Side-chain edits in a minibinder designed against a Bacteroides DUF4248 protein

The starting design was an 89-residue minibinder that rested its second and third helices against a DUF4248 domain-containing protein from Bacteroides. No experimental measurements were used, and all structures and binding effects are computational predictions.

Target sequence: MIKVEKEVSNDYIIKGFKHFTQLATEYFQGHPDCNAARKRMRDTIDANLQLKAELTAASYTEHTTLLSPKMQQIIWAHWGPPIISLSENHANESDNKRI

Starting binder sequence: SNEEDYSEEELDEEFERMLREMRRRFEEIIAGASPEEKRRLRSQYENFRRWLRFVLRLQKSQGESPNTIVRSLRNSIRNFLEMIRMIIA

Predicted starting complex, target first:
């Protein structure tokens, strides 16, 4: 198991809660719609007993629609982060300025 | 661990071996995918490979033992390849 602790990553940052469906479409690209991507991601989690157990310990359920930072860290430890178009993680000052 | 006992020098050699094996397995998994899907999946692969190098550097700086690092990276690679299989399926 990769030991990804909280905010130890200088190049990779989790910025609060993220919608499950958004993350699903980032990992499972090419599906016809977001419902298909979401179902595929849940099925893939269910097929990986260790991943599911770790997520469940962080309060994930089959009804979870918002992923806590902890849940995201757990997923990253198993699959790596999804493709991030911004990619320059520490230069994400644009997050503060876009609003 | 009695099954594997890596020195720091052996860790770097084993990591490069893991990357070569991961590339071989990844290409086998996506062999039947469309050209466009291959392109997307290869982008995910390169993103994951970059992530693995970052994690190796991070775990070394945190003082993790080489054996722990190897075991952790192998587990992550296995899970990544399974996720790719689920994308293809």
């Amino acid at each position: 198991m990769i030991k990804v602790e909280k905010e130890v990553s200088n190049d990779y940052i989790i910025k609060g809660f993220k919608h499950f469906t958004q993350l699903a479409t980032e990992y499972f690209q090419g599906h016809p719609d977001c419902n298909a991507a979401r179902k595929r991601m849940r099925d893939t989690i269910d097929a990986n007993l260790q991943l599911k157990a770790e997520l469940t310990a962080a309060s994930y359920t089959e009804h979870t629609t918002l992923l806590s930072p902890k849940m995201q860290q757990i997923i990253w430890a198993h699959w790596g982060p999804p493709i991030i178009s911004l990619s320059e993680n520490h230069a994400n000052e644009s997050d503060n300025k876009r609003i | 661990s009695n099954e594997e006992d890596y020195s720091e020098e052996e860790l770097d050699e084993e990591f490069e071996r893991m990357l070569r094996e991961m590339r071989r397995r990844f290409e086998e998994i996506i062999a039947g995918a469309s050209p466009e899907e291959k392109r997307r999946l290869r982008s995910q692969y390169e993103n994951f490979r970059r992530w693995l190098r970052f994690v190796l550097r991070l775990q070394k700086s945190q003082g993790e033992s080489p054996n722990t690092i190897v075991r952790s990276l192998r587990n992550s690679i296995r899970n990544f390849l399974e996720m790719i299989r689920m994308i293809i399926a």

On binder helix 2, F48 lay against target W79 and G80, and W51 against target Y12, W76, G80 and P81. Binder F54 and L58 covered target V8, S9 and Y12, while binder Q44 and N47 flanked target I83 and hydrogen-bonded to the backbone of target Y27 and P81, respectively. On helix 3, binder S76, N79 and F80 made hydrogen bonds around target A77, H78 and N48. Binder M83 and I87 met target W79 and F28, and the backbone of binder M86 and A89 bonded to target R40. Each candidate was made from, and compared with, the best design so far, called the parent.

The first candidate, R40H/Q44S, probably left the binder holding the target much less tightly. In the parent, binder R40 only grazed target Q29, G30 and I83, whereas Q44 bonded to the target Y27 backbone. The candidate could not be placed reliably on the target. Serine may be too short to make glutamine's bond, although the edits were not separated.

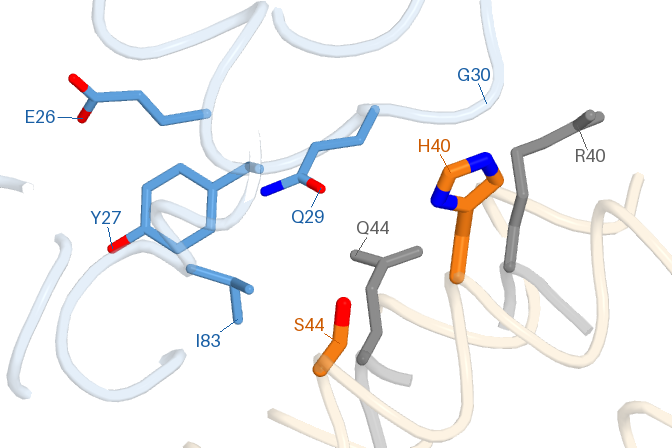
Binder edits Q44S and R40H near target Y27, Q29, G30 and I83, with old side chains in gray, new ones in orange and target residues in blue. The close-ups each come from a single predicted structure, whose polar contacts are dashed; some don't hold up in repeat predictions, and the text doesn't count them.

E37L/I87L appeared strongly detrimental to predicted binding. Position 37, on helix 2, had no stable target contact with either side chain. Binder L87 still lay against target F28 and added a backbone bond to target R40, but the binder shifted and its Q44 lost contact with target I83. That displacement may have outweighed the new bond.

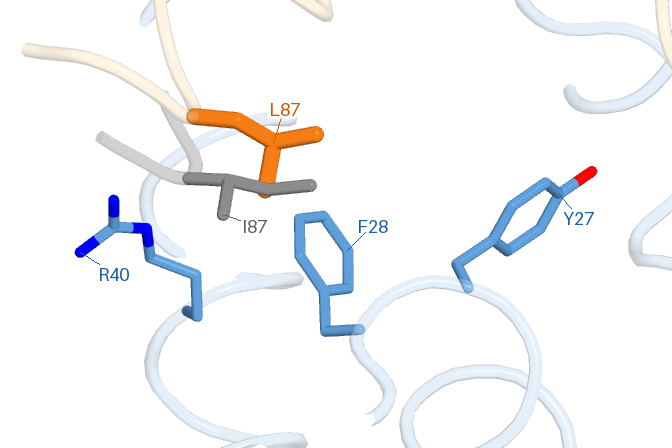
Binder edit I87L beside target Y27, F28 and R40.

Predicted affinity following S43D/N75H decreased relative to the parent. Binder position 43 stayed at the fringe of target I83. On helix 3, H75 exchanged asparagine's marginal contact with target Q50 for packing against target M1, and binder F54 gained contact with target V8. These added contacts did not explain the decline.

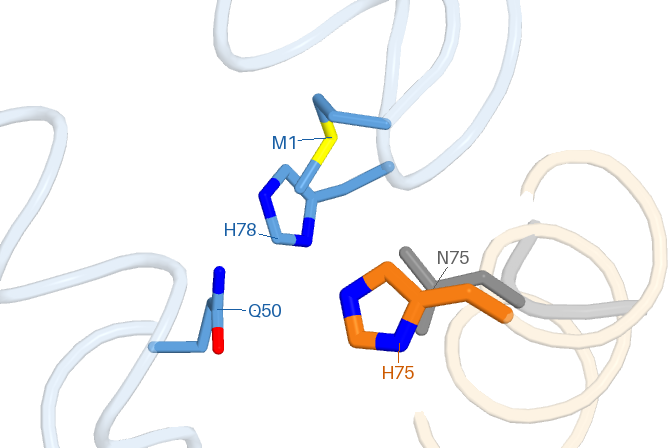
Binder edit N75H with target M1, Q50 and H78.

Modelled binding under I87L/A89Q was severely impaired. Leucine again preserved the contact with target F28, but the terminal binder residue, now glutamine, lost its backbone bond to target R40 and only brushed that residue. The lost bond may have contributed, though both candidates carrying L87 had fared poorly.

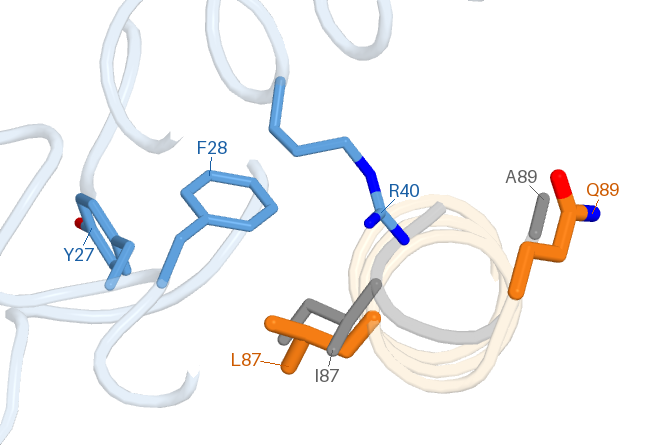
Binder edits I87L and A89Q near target Y27, F28 and R40.

F54W/Q59M/R71K probably weakened binding greatly, and no dependable complex was obtained. Binder Q59 and R71 had made no lasting target contact, whereas F54 had rested on target S9 and Y12. The larger tryptophan ring may have fitted that surface poorly, but the other edits could also have mattered.

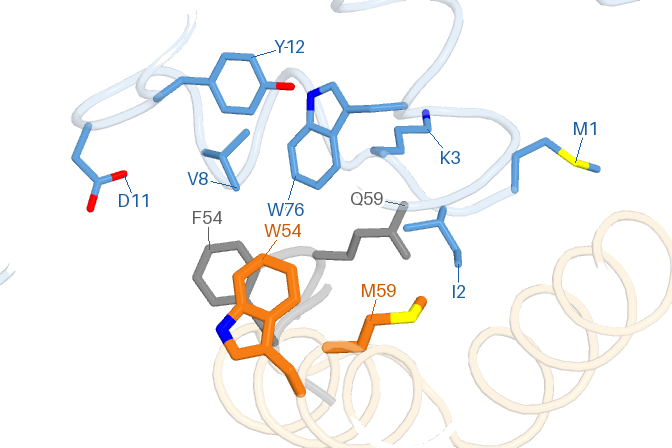
Binder edits F54W and Q59M with target residues including V8, D11, Y12 and W76.

R40K/F48V/S76H appeared highly unfavorable to predicted binding, and the binder's placement became uncertain. Beyond the conservative change at peripheral position 40, valine shortened the binder side chain that had covered target W79 and G80. Histidine put a ring where the small binder S76 had bonded to the target A77 backbone. Lost packing and crowding were both plausible causes.

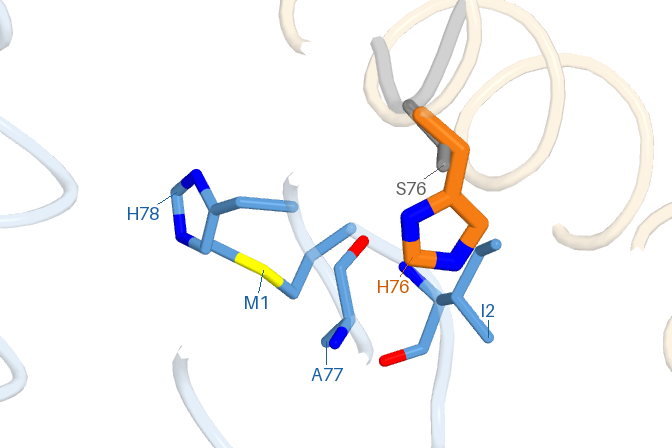
Binder edit S76H, overlaid on the parent's pose, with target M1, I2, A77 and H78.

With the parent as reference, computed affinity fell after F54L/I87Q/A89M. Binder L54 kept contact with target Y12 but not S9. Binder Q87 remained against target F28 and added a hydrogen bond to the target Y27 backbone, while M89 retained the backbone bond to target R40. Position 87 could thus house a polar side chain, and reduced coverage at 54 was one possible cost.

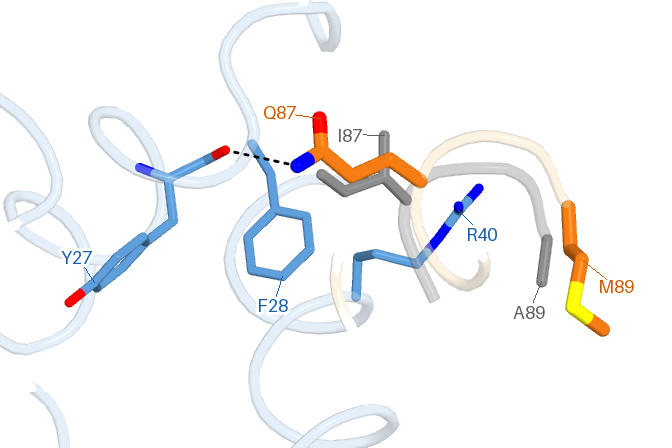
Binder edits I87Q and A89M near target Y27, F28 and R40.

Binding under S43T/E82K was predicted to be greatly impaired, with no well-defined arrangement of the two chains. Binder S43 and E82 had only skimmed target I83 and N48, respectively, so their contacts offered little explanation. Threonine's branching can destabilize a helix, and lysine reversed the charge at 82, but neither effect was isolated.

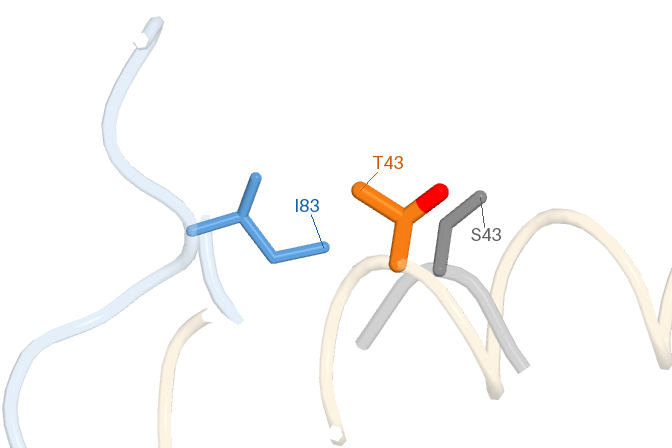
Binder edit S43T next to target I83.

F54V/N75T probably made the binder's hold much looser. Binder V54 touched target V8 and Y12 in place of S9 and Y12, and T75, like asparagine, hardly reached target Q50. Tryptophan, leucine and valine at 54 had now all appeared in poorer candidates, suggesting a preference for phenylalanine's size and flat ring, although each came with other edits.

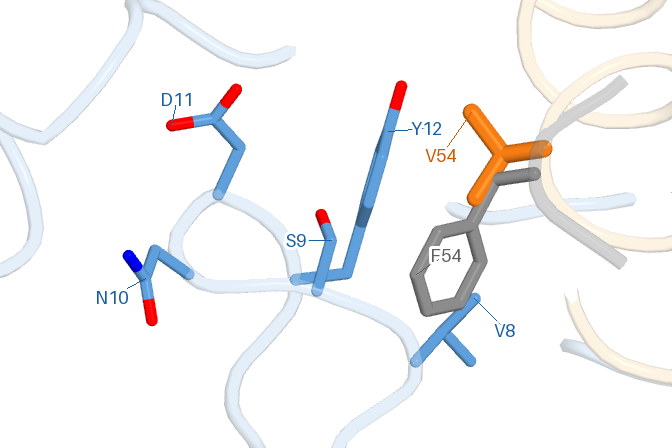
Binder edit F54V with target V8, S9, N10, D11 and Y12.

E64K/L73S appeared very damaging to predicted binding and left the binding mode unresolved. Neither binder E64, in a loop, nor L73, on helix 3, had consistently touched the target. Replacing leucine with a small polar residue may have weakened the packing between the binder's own helices, an indirect way to disturb an interface.

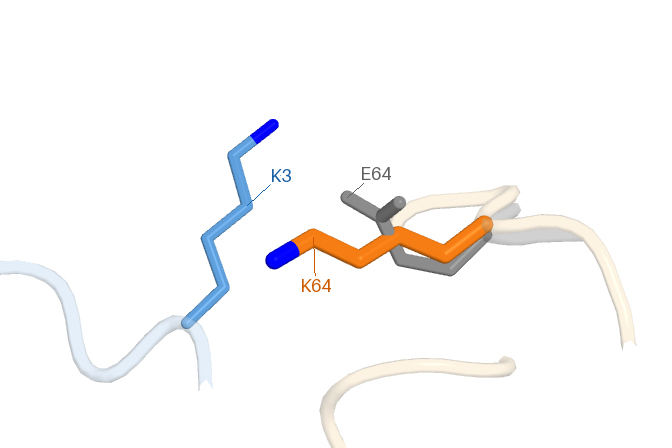
Binder edit E64K, overlaid on the parent's pose, near target K3.

Predicted affinity following N47M/L73A/F80A dropped far below the parent's, and the complex could not be modelled with confidence. Methionine lacked the amide with which binder N47 had bonded to the target P81 backbone. The alanines removed bulk from binder L73 and from F80, whose backbone had bonded to that of target H78. Alanine can make such a bond too, so any cost at 80 presumably came from losing the ring.

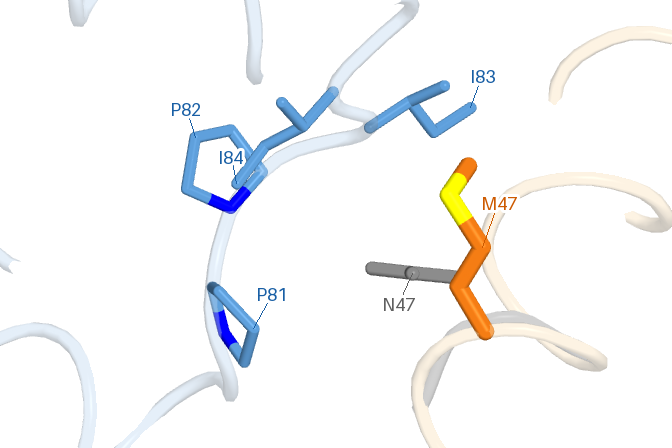
Binder edit N47M, overlaid on the parent's pose, with target P81, P82, I83 and I84.

Modelled binding under R40H/N79S was greatly improved. Binder H40 made no persistent target contact, while S79 kept asparagine's hydrogen bonds to target N48 and H78 and its packing against H78. Binder W51 also gained a bond to the target W76 backbone. The shorter serine may have let the helices settle closer, although neither edit was tested alone. Both were carried forward in the new parent.

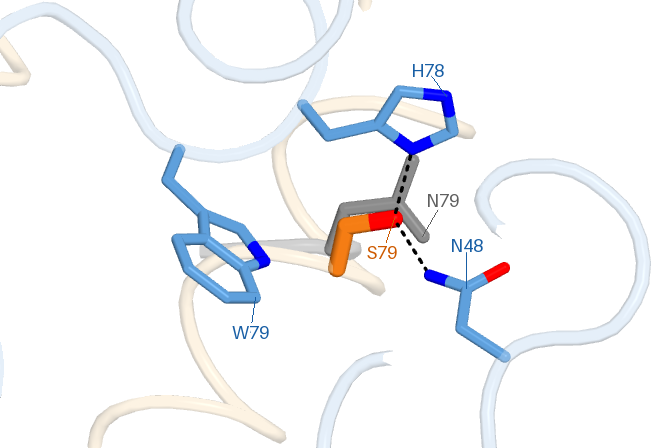
Binder edit N79S with target N48, H78 and W79.

N75F/M83K probably left the binder attached far less tightly than this new parent. Binder F75 packed against target Q50, and K83 kept methionine's contacts with target Y27, F28 and W79 while adding T44. However, the backbone bond between binder F80 and target H78 disappeared, as did a contact between binder V55 and target I2. Burying lysine's charge among aromatic rings was a likely penalty.

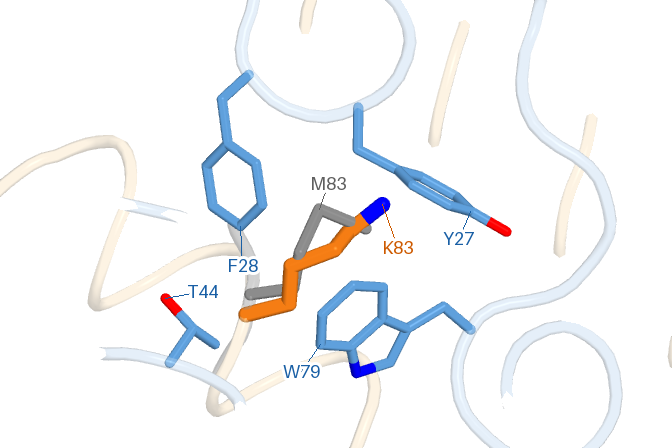
Binder edit M83K among target Y27, F28, T44 and W79.

F80Y/E82I/M86I appeared detrimental to predicted binding. Binder Y80 preserved the backbone bond to target H78 and the contact with target W79, and I82 remained marginal to target N48. Binder I86 kept its backbone bond to target R40 and its contact with T44, and added packing against R40. No lost contact accounted for the result, though isoleucines may have suited helix 3 less well.

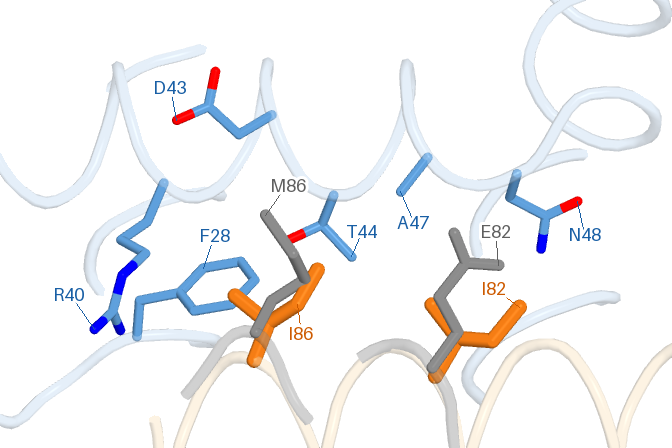
Binder edits M86I and E82I with target residues including R40, D43, T44 and N48.

Computed affinity after Q44E/S79A/F80V decreased sharply, and no trustworthy docking emerged. Glutamate placed a charge where binder Q44 had lain against target I83. Alanine removed the hydroxyl of binder S79, which had bonded to target N48 and H78, and valine removed the ring that binder F80 had set against target W79. Any of these could have been responsible.

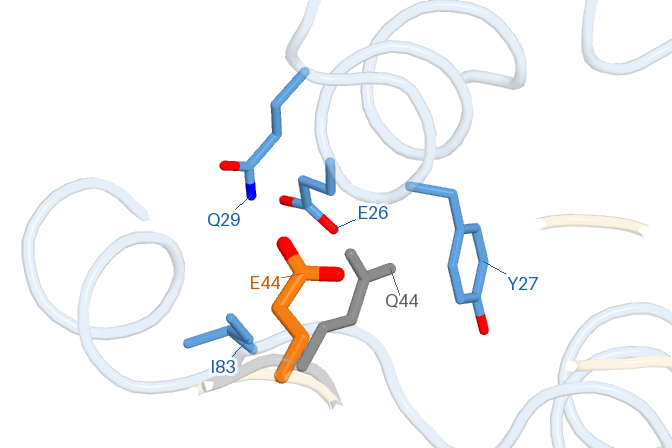
Binder edit Q44E, overlaid on the parent's pose, with target E26, Y27, Q29 and I83.

Binding under F48M/N75T/I87E was predicted to improve. Binder M48 stayed against target W79 but no longer met G80, T75 lightly touched target Q50 and H78, and E87 still lay on target F28. Binder V55 lost contact with target I2. These changes did not clearly explain the gain. Flexible methionine may have adapted well to the target's tryptophan, and glutamate may have benefited from the positive charge of nearby target R40, though no salt bridge was seen. All three edits were kept.

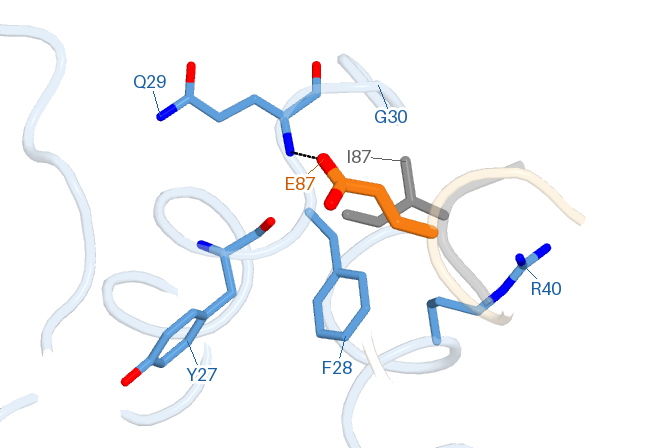
Binder edit I87E with target Y27, F28, Q29, G30 and R40.

This candidate was the best overall. It carried R40H/F48M/N75T/N79S/I87E and was predicted to bind far better than the starting design, with a confidently modelled interface. In that model, binder H40 rested against target Q29, and binder R78 and E82 hydrogen-bonded to target Q50 and N48, respectively.

Final binder sequence: SNEEDYSEEELDEEFERMLREMRRRFEEIIAGASPEEKRHLRSQYENMRRWLRFVLRLQKSQGESPNTIVRSLRTSIRSFLEMIRMEIA

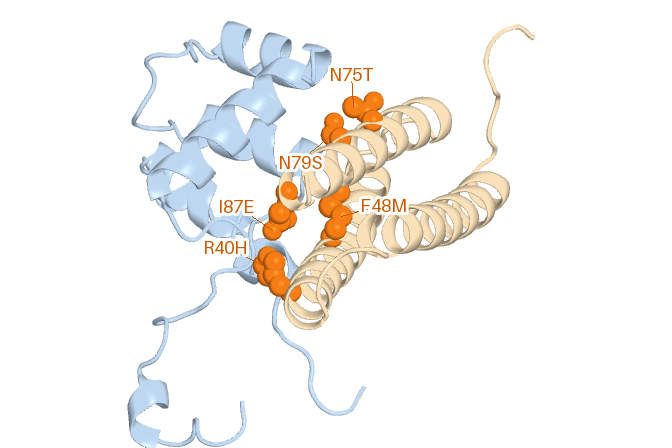
The final complex, with the target in pale blue, the binder in pale orange and side chains that differ from the start as orange spheres.

The predictions favored a hydrophobic center built from binder W51 against target Y12, W76, G80 and P81, F54 against target V8 and Y12, and methionines at 48 and 83 against target W79, supported by binder F80 and M86. Around it, they favored neutral amides at binder 44 and 47 and serines at 76 and 79, which bonded to the target backbone and to target N48 and H78. At the edge, the best design had glutamate at 87 beside target F28 and kept the backbone bonds from binder 86 and 89 to target R40. Poorer predictions accompanied replacing F54, shrinking L73 or F80, placing valine at 48, enlarging S76, introducing charge at 44 or 83, and putting rings at 75. Because edits always came in combination, these preferences remain inferences, and added contacts alone were no guide to better predicted binding.